# Mutating a nanobody against a Sphingomonas EthD family reductase

The target, an EthD family reductase from *Sphingomonas*: MYILTITFANSTGATFDFDYFRNDHLPKIGRAFGPYGLGYASVLRGEEGVDGKAPPYFATVILSFREESGARDALASGDGQALLDDMAAFTNTKPVLQFNTPVA

The starting nanobody, numbered sequentially along its chain: QVQLQESGGGLVQPGGSLRLSCAASGSLSGLIGMGWYRQDPGKGRELVALIRTSGDINYAGSVKGRFTISRDNAKNTVYLEMSSLKPEDTAVYYCNAKLSTSRGYLTNFWGQGTQVTVSS

Backbone model:
Amino acid sequence: MYILTITFANSTGATFDFDYFRNDHLPKIGRAFGPYGLGYASVLRGEEGVDGKAPPYFATVILSFREESGARDALASGDGQALLDDMAAFTNTKPVLQFNTPVA
Amino acid sequence: QVQLQESGGGLVQPGGSLRLSCAASGSLSGLIGMGWYRQDPGKGRELVALIRTSGDINYAGSVKGRFTISRDNAKNTVYLEMSSLKPEDTAVYYCNAKLSTSRGYLTNFWGQGTQVTVSS
Repeated sequence: MYILTITFANSTGATFDFDYFRNDHLPKIGRAFGPYGLGYASVLRGEEGVDGKAPPYFATVILSFREESGARDALASGDGQALLDDMAAFTNTKPVLQFNTPVA
Repeated sequence: QVQLQESGGGLVQPGGSLRLSCAASGSLSGLIGMGWYRQDPGKGRELVALIRTSGDINYAGSVKGRFTISRDNAKNTVYLEMSSLKPEDTAVYYCNAKLSTSRGYLTNFWGQGTQVTVSS
């Protein structure tokens, strides 16, 4: 199992269109990455920090792939690159993308 | 509430031009940007062009160099000048306004859509 995480920081001046992201962008992820062995996807909306202040992250996306090659190939694909270009439709920030493996 | 009134769509031949307008009215407090999205049947909406109150402009790669977005702040109106139109540009075009909340999340307001059809 190989996991791609995408995080969107809530920095000064940052904005995030969660309605577009959920309703229009997420289905594109499923279509584009499904052929590469995407099995599980979790999308987290940032509500607040544990200190009660604005959330440090607008959203966290967790994409579980069956194999490492699937995750790498999906992101490197033409459809994967088009998804990165689509991010301007819902945020003015550059997300952090990271590959991960489960510890437990 | 924000209301958006679109105009300017229609049928045009390949290589032709159209100019879309969208006038915004109502409560515009917190406005961060206005723009245009388009949608083919059965697909999600795609950004076409967005102009932010900061002055930043974003275009979809497929329209860059052919479409120009502009804003008349006095009239709260945005325009999309569409040139060198292709059959692939056929879609319903929706005017969009984005208003910021206190946490940086956006609320979207949408027009009813205007059909653009590029066909010989």

Every structure and binding outcome here is a computed prediction, and none comes from an experiment.

## Asn58Asp, Gly104Ala and Tyr105Met

In the nanobody's CDR3, Tyr105 packs against the target's Phe16, Phe18, Arg45 and Phe58 and hydrogen-bonds to the backbone of Gly46 and Phe58. Its neighbor Gly104 pairs backbone to backbone with Phe16, while Asn58 in CDR2 grazes the target's Ala88.

This mutant ranks worse than its parent, the starting design, and has no reliable pose. Losing the aromatic ring may matter, but the three mutations cannot be separated.

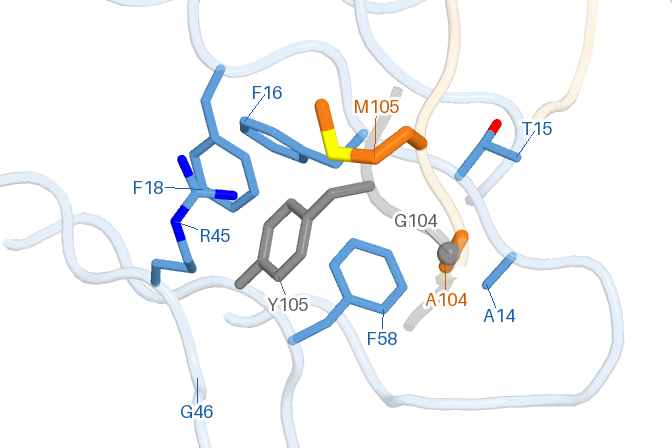
Tyr105Met and Gly104Ala near the target's Phe16, Phe18 and Phe58, with old side chains in gray, new ones in orange and target residues in blue. Here and below, any dashes link polar atoms that lie close in one sampled model; the text follows the consensus of the predictions, so the two can differ.

## Tyr105Trp

Here a larger aromatic replaces the tyrosine that lies against the target's phenylalanines and Arg45. Predicted affinity decreases, and the model cannot place the nanobody with confidence. Tryptophan lacks tyrosine's hydroxyl, which may matter in this parent, but no contacts are available to settle the cause.

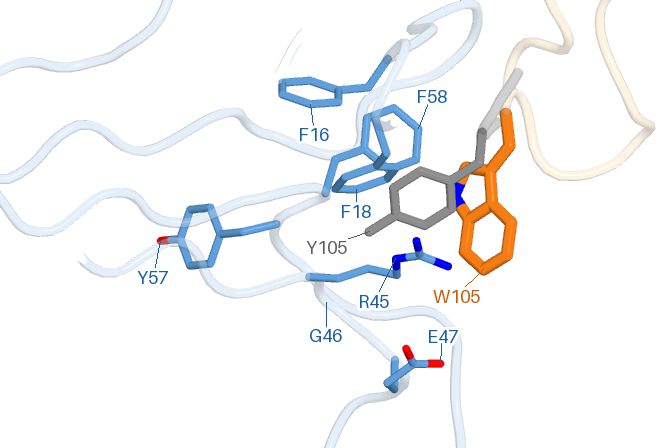
Tyr105Trp beside the target's Phe16, Phe18, Arg45 and Phe58.

## Tyr105Lys

The same ring, with its packing and hydrogen bonds, gives way to a flexible, positively charged chain. The mutation is computed to be unfavorable, leaving the pose uncertain. Lysine is probably a poor match for a greasy site that already includes the target's positive Arg45.

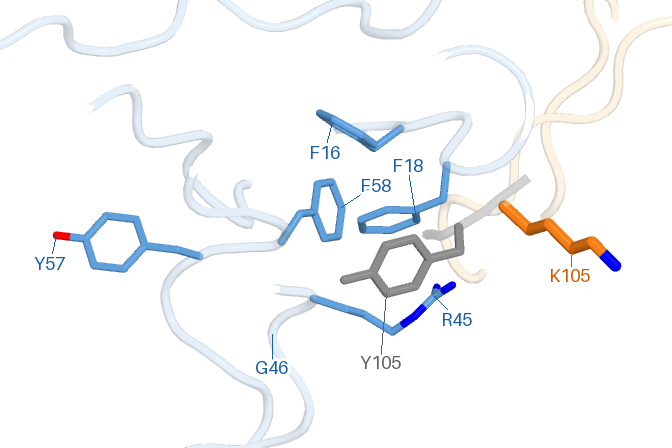
Tyr105Lys with the target's Phe16, Phe18, Arg45 and Phe58.

## Arg52Tyr, Asn58Gly and Tyr105Lys

Lysine at 105 now comes with two CDR2 mutations. Arg52 lightly touches the target's Thr15, Ala88, Thr91 and Asn92, and Asn58 brushes Ala88. The mutant ranks worse, with no dependable binding mode. Tyr105Lys is unfavorable alone, and the added mutations evidently fail to rescue it.

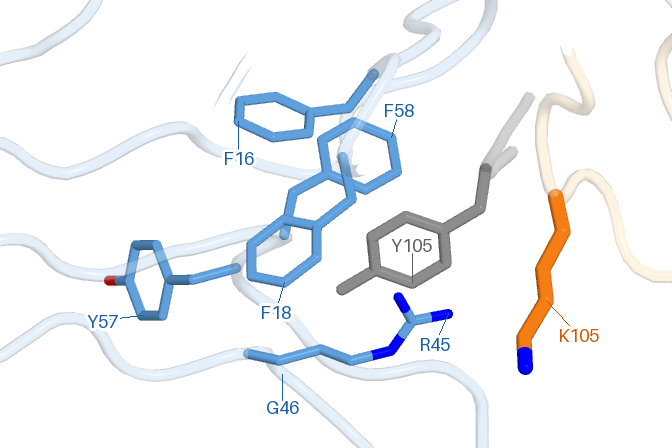
Tyr105Lys laid onto the parent's pose, near the target's Phe16, Phe18 and Arg45.

## Lys98His, Arg103His and Tyr105Asp

Alongside the Tyr105 ring, two CDR3 charges are replaced. Lys98 forms a salt bridge with the target's Asp17. Arg103 forms one with Glu48, hydrogen-bonds to the Glu47 backbone and rests on Pro55.

By the model, this mutant is less likely to bind, and its placement is unresolved. Mostly neutral histidines make weak salt-bridge partners, and aspartate brings charge among phenylalanines, so any of the three could contribute.

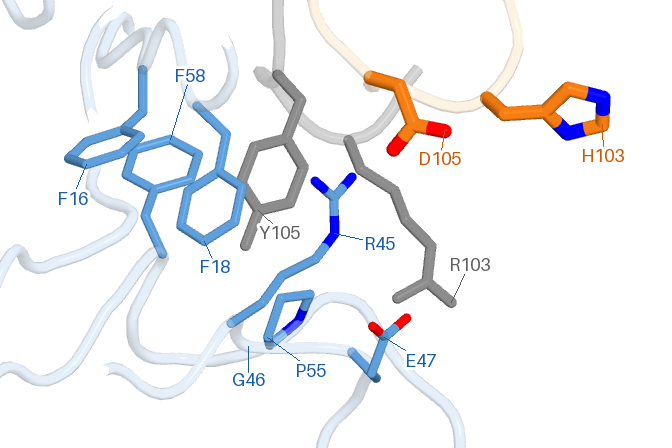
Tyr105Asp and Arg103His laid onto the parent's pose, near the target's Phe16, Glu47, Pro55 and Phe58.

## Ser102Gly

Ser102 sits in CDR3 without any lasting contact to the target. Removing its side chain is predicted to be helpful, and the mutant becomes the parent. Glycine makes no steady contact either, so the interface does not explain the gain. Perhaps its freer backbone lets the loop turn more easily.

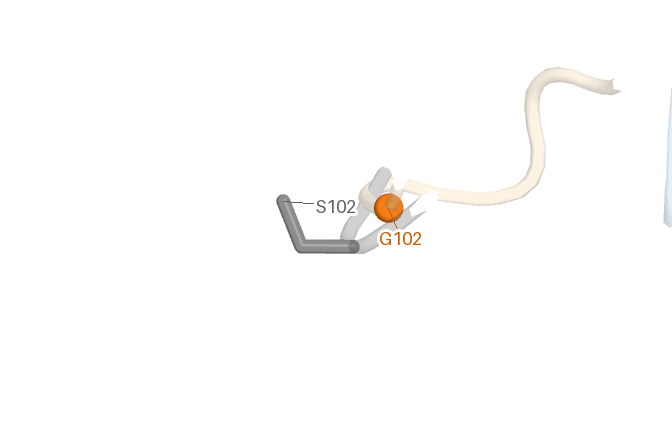
Ser102Gly, with no target residue close enough to be drawn.

## Leu50Trp, Gly104His and Tyr105Phe

Leu50 in CDR2 only skims the target's Ala88. Gly104 pairs with the Phe16 backbone, and Tyr105 supplies both ring packing and hydrogen bonds. Predicted affinity decreases sharply, and no trustworthy pose emerges. Phenylalanine keeps the ring, so crowding by histidine at 104 is a plausible cause, though nothing here isolates it.

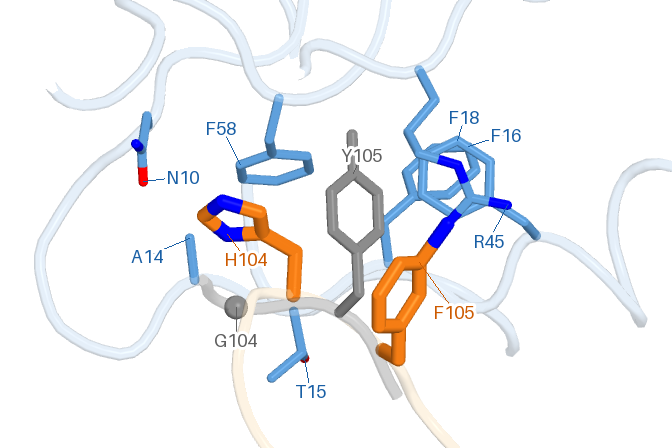
Tyr105Phe and Gly104His near the target's Asn10, Thr15, Phe16 and Phe58.

## Tyr105Met

Methionine now replaces the tyrosine on its own, at the site formed by the target's Phe16, Phe18, Arg45 and Phe58. The mutant ranks far worse and cannot be positioned reliably. Being hydrophobic is apparently not enough, and the site seems to need a broad, flat ring.

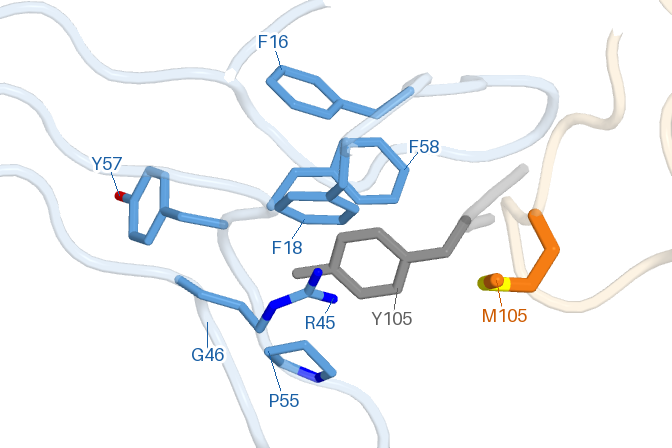
Tyr105Met among the target's Phe16, Phe18, Arg45 and Phe58.

## Gly104Ile

A branched side chain goes onto the glycine that hydrogen-bonds with the target's Phe16 backbone. This is computed to be strongly unfavorable, with no convincing complex. Close backbone pairing may leave little room for a side chain, or require angles that only glycine adopts easily.

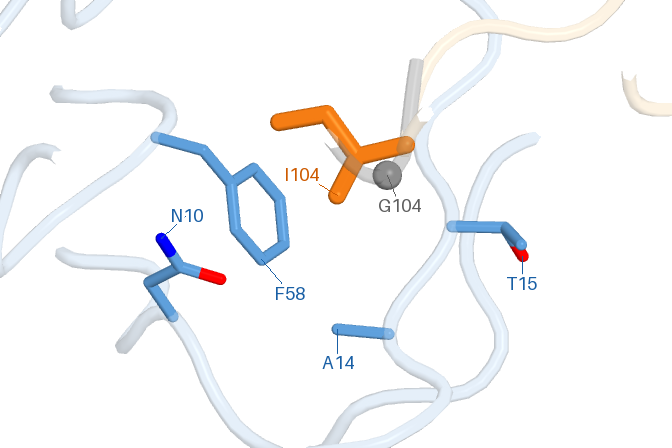
Gly104Ile near the target's Asn10, Ala14, Thr15 and Phe58.

## Asn108Ala

Asn108 in CDR3 hydrogen-bonds to the target's Asp17, which is also the partner of the nanobody's Lys98. With alanine here, predicted affinity increases greatly, and the mutant takes over as parent.

Ala108 makes only slight contact with Asp17, while the nanobody's framework Tyr37 gains packing on the target's Ala89. The smaller residue may let the surfaces settle together. An exposed hydrogen bond can be worth little, since water offers a ready substitute.

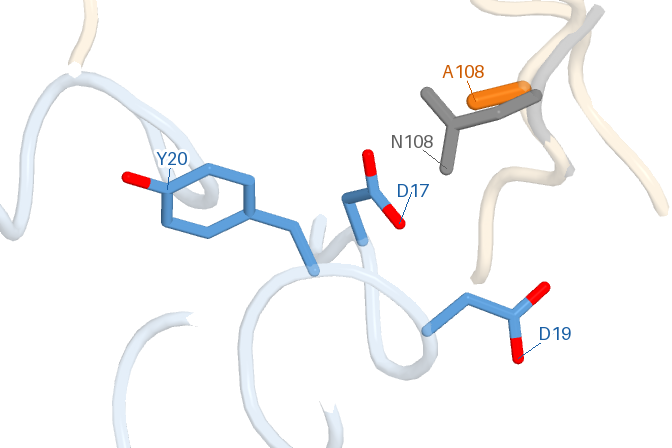
Asn108Ala beside the target's Asp17, Asp19 and Tyr20.

## Lys98Asp and Tyr105Arg

In this parent, Lys98 bridges to the target's Asp17 and hydrogen-bonds to the Ala89 backbone, while Tyr105 holds its aromatic site. The pair of mutations is predicted to be very harmful, and the pose becomes doubtful. Each puts like charges together, aspartate by the target's Asp17 and arginine by its Arg45, so either could be responsible.

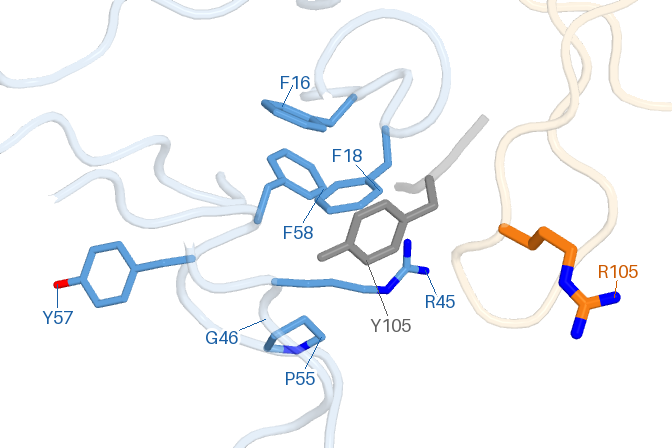
Tyr105Arg laid onto the parent's pose, near the target's Phe16, Phe18, Arg45 and Phe58.

## Lys98Asp

This mutant reverses only the charge facing the target's Asp17 and Ala89. The model finds it much less likely to bind and offers no firm placement. The reversal is therefore enough by itself, probably because it trades a salt bridge for repulsion.

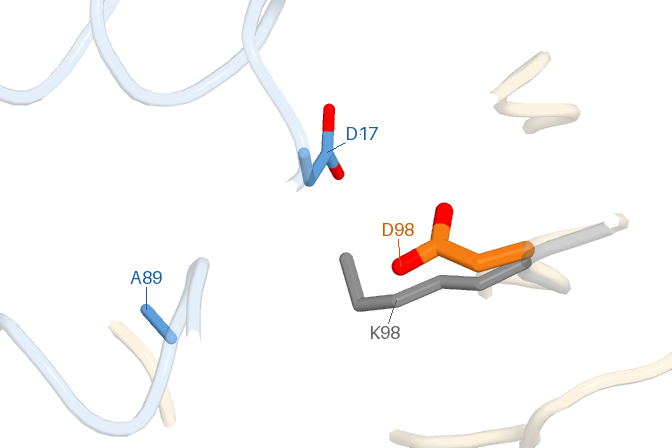
Lys98Asp laid onto the parent's pose, with the target's Asp17 and Ala89.

## Leu50Ile

The leucine that skims the target's Ala88 becomes its isomer. The swap is predicted to be harmless but no real gain, so the parent stays. Isoleucine touches Ala88 just as lightly, and the nanobody's Arg52 exchanges a hydrogen bond to Thr15 for one to the Ala88 backbone, apparently an even trade.

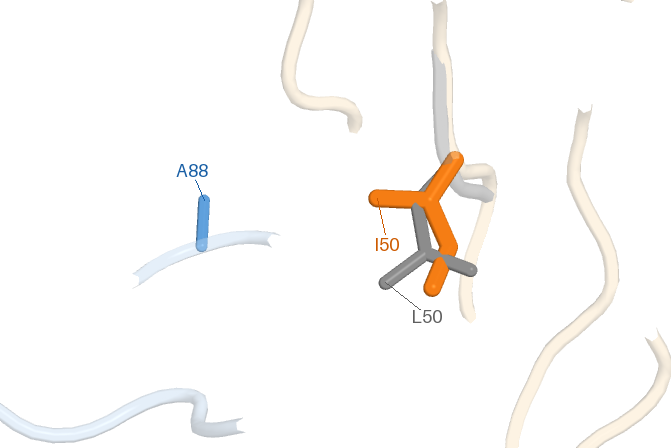
Leu50Ile next to the target's Ala88.

## Leu50Ile, Leu99Phe and Tyr105Trp

The isoleucine near the target's Ala88 returns, together with tryptophan at the aromatic site and a mutation of Leu99, a CDR3 residue with no steady target contact. The mutant ranks better, and all three mutations are carried forward.

Trp105 packs on the same four target residues as tyrosine, without its hydrogen bonds, and Phe99 has no steady partner. The nanobody's Arg52 again switches from Thr15 to Ala88, and its Arg103 loses hydrogen bonds to Asn10 and Glu47. These contacts do not explain the gain. Since Tyr105Trp ranks worse in the starting design, its effect seems to depend on the surrounding sequence.

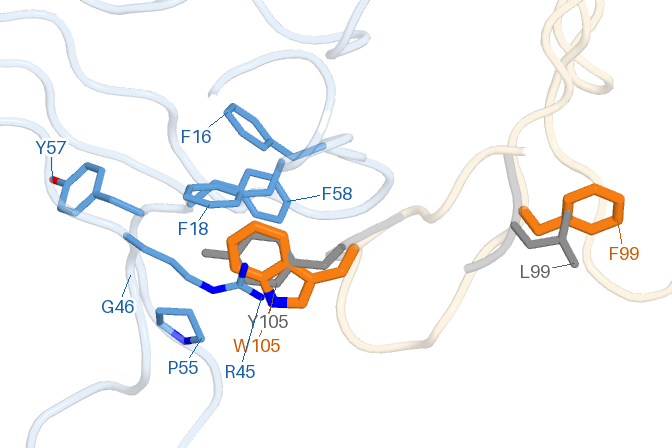
Tyr105Trp and Leu99Phe, shown with the target's Phe16, Phe18, Arg45 and Phe58.

## Ile50Leu and Trp105Gly

Position 50, at the edge of the target's Ala88, reverts to leucine, and Trp105 gives up the side chain that covers the phenylalanines. Predicted affinity decreases steeply, with no well-defined pose. Leucine and isoleucine were about equivalent earlier, so the emptied aromatic site is the likelier cause.

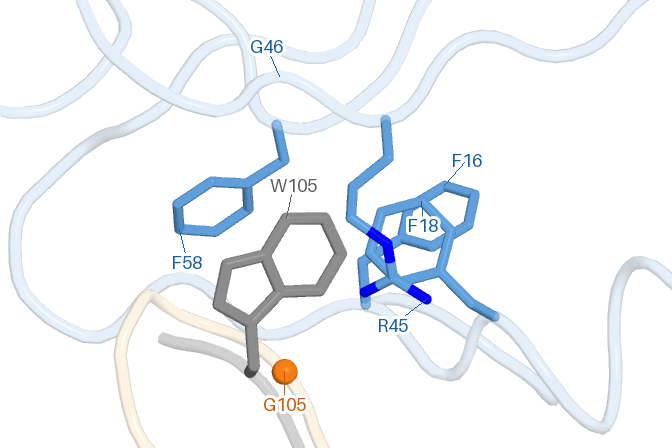
Trp105Gly with the target's Phe16, Phe18, Arg45 and Phe58.

## Ile32Val and Ile50Trp

Ile32 in CDR1 has no lasting target contact, and Ile50 just reaches the target's Ala88. The combination is computed to be favorable and becomes the new parent.

Neither new residue touches the target steadily. Elsewhere on the nanobody, Arg52 returns from Ala88 to Thr15, Arg103 regains its backbone hydrogen bond to Asn10, and Asn58 loses its packing on Ala88. Lys98 packs on Asp17 but releases the Ala89 backbone. The benefit may be an indirect repositioning, and neither mutation can be credited alone.

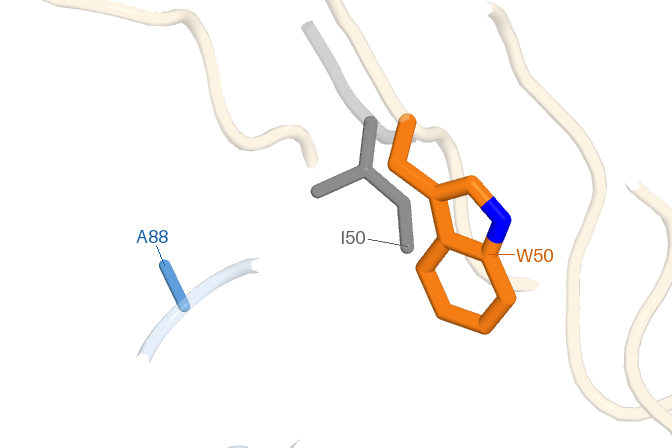
Ile50Trp near the target's Ala88.

## Gly104Pro

Proline takes the place of the glycine paired with the target's Phe16 backbone. The mutant ranks much worse, and the model settles on no clear complex. Proline restricts the backbone and has no amide hydrogen to donate. As with isoleucine, the loop probably cannot keep its close fit.

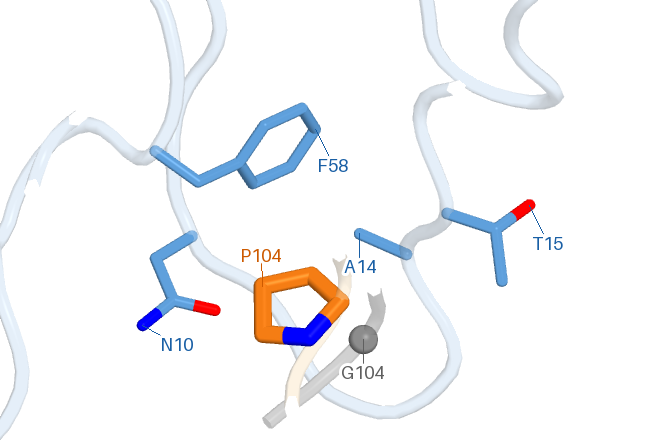
Gly104Pro near the target's Asn10, Ala14, Thr15 and Phe58.

## Trp105Tyr

The tryptophan lying on the target's Phe16, Phe18, Arg45 and Phe58 reverts to tyrosine. Predicted affinity is about unchanged, and the parent keeps tryptophan.

Tyrosine restores the hydrogen bonds to the Gly46 and Phe58 backbone, and the nanobody's Arg103 recovers its contacts with Glu47, Glu48 and Pro55. Tryptophan's larger surface may offset these extra interactions.

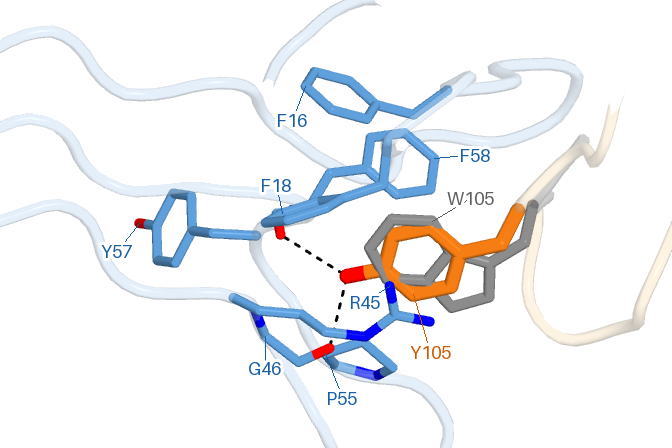
Trp105Tyr among the target's Phe16, Phe18, Arg45, Gly46 and Phe58.

## Leu106Asn

Leu106 in CDR3 packs along the target's Thr15, Phe16 and Asp17 and pairs with the Phe16 backbone. Asparagine is predicted to be severely harmful, leaving no credible pose. It could in principle keep the backbone bond, so the loss of nonpolar packing is the more likely reason.

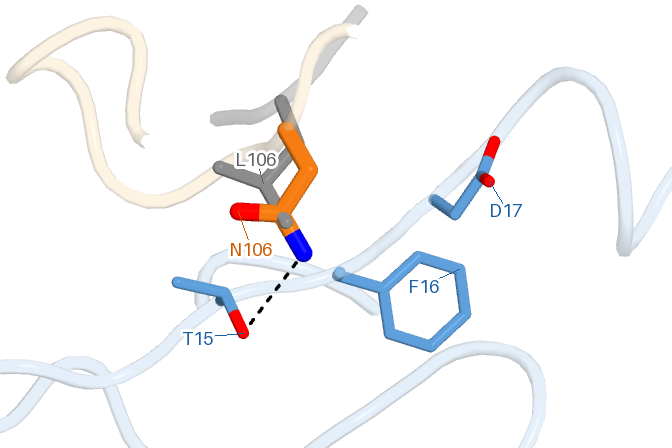
Leu106Asn beside the target's Thr15, Phe16 and Asp17.

## What this target wants from a binder

The best design carries Ile32Val, Leu50Trp, Leu99Phe, Ser102Gly, Tyr105Trp and Asn108Ala. It ranks far better than the start and has a confidently predicted interface.

Its sequence: QVQLQESGGGLVQPGGSLRLSCAASGSLSGLVGMGWYRQDPGKGRELVAWIRTSGDINYAGSVKGRFTISRDNAKNTVYLEMSSLKPEDTAVYYCNAKFSTGRGWLTAFWGQGTQVTVSS

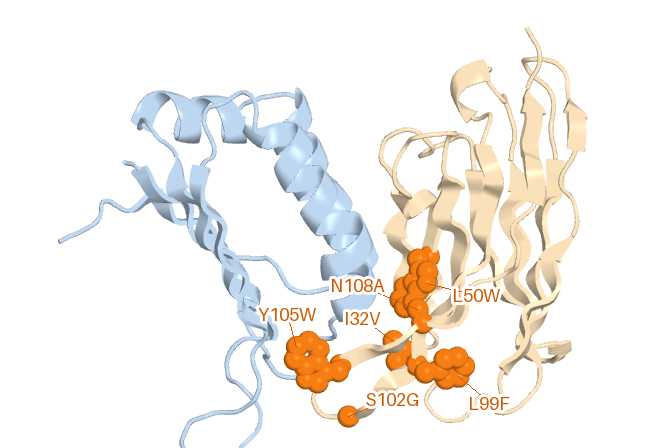
The whole final complex, with the target in pale blue, the nanobody in pale orange and side chains that differ from the start as orange spheres.

The predictions favor an interface built around CDR3. Position 105 needs an aromatic ring against the target's Phe16, Phe18, Arg45 and Phe58: tyrosine or, in the later designs, tryptophan. On either side, Gly104 and a nonpolar Leu106 pair with the target's Phe16 backbone. The target's Asp17 is well served by a positive Lys98, with a small alanine preferred over asparagine at 108.

Framework residues, never mutated here, complete the modelled interface. The nanobody's Tyr37, Leu47 and Trp110 together cover the target's Tyr20, Ala88 and Ala89, and its Arg45 forms a salt bridge with Asp24. Positions 32, 50, 99 and 102 have little direct contact and leave room for tuning.

The predictions argue against non-aromatic residues at 105, bulk or proline at 104, a polar replacement at 106 and a negative charge at 98.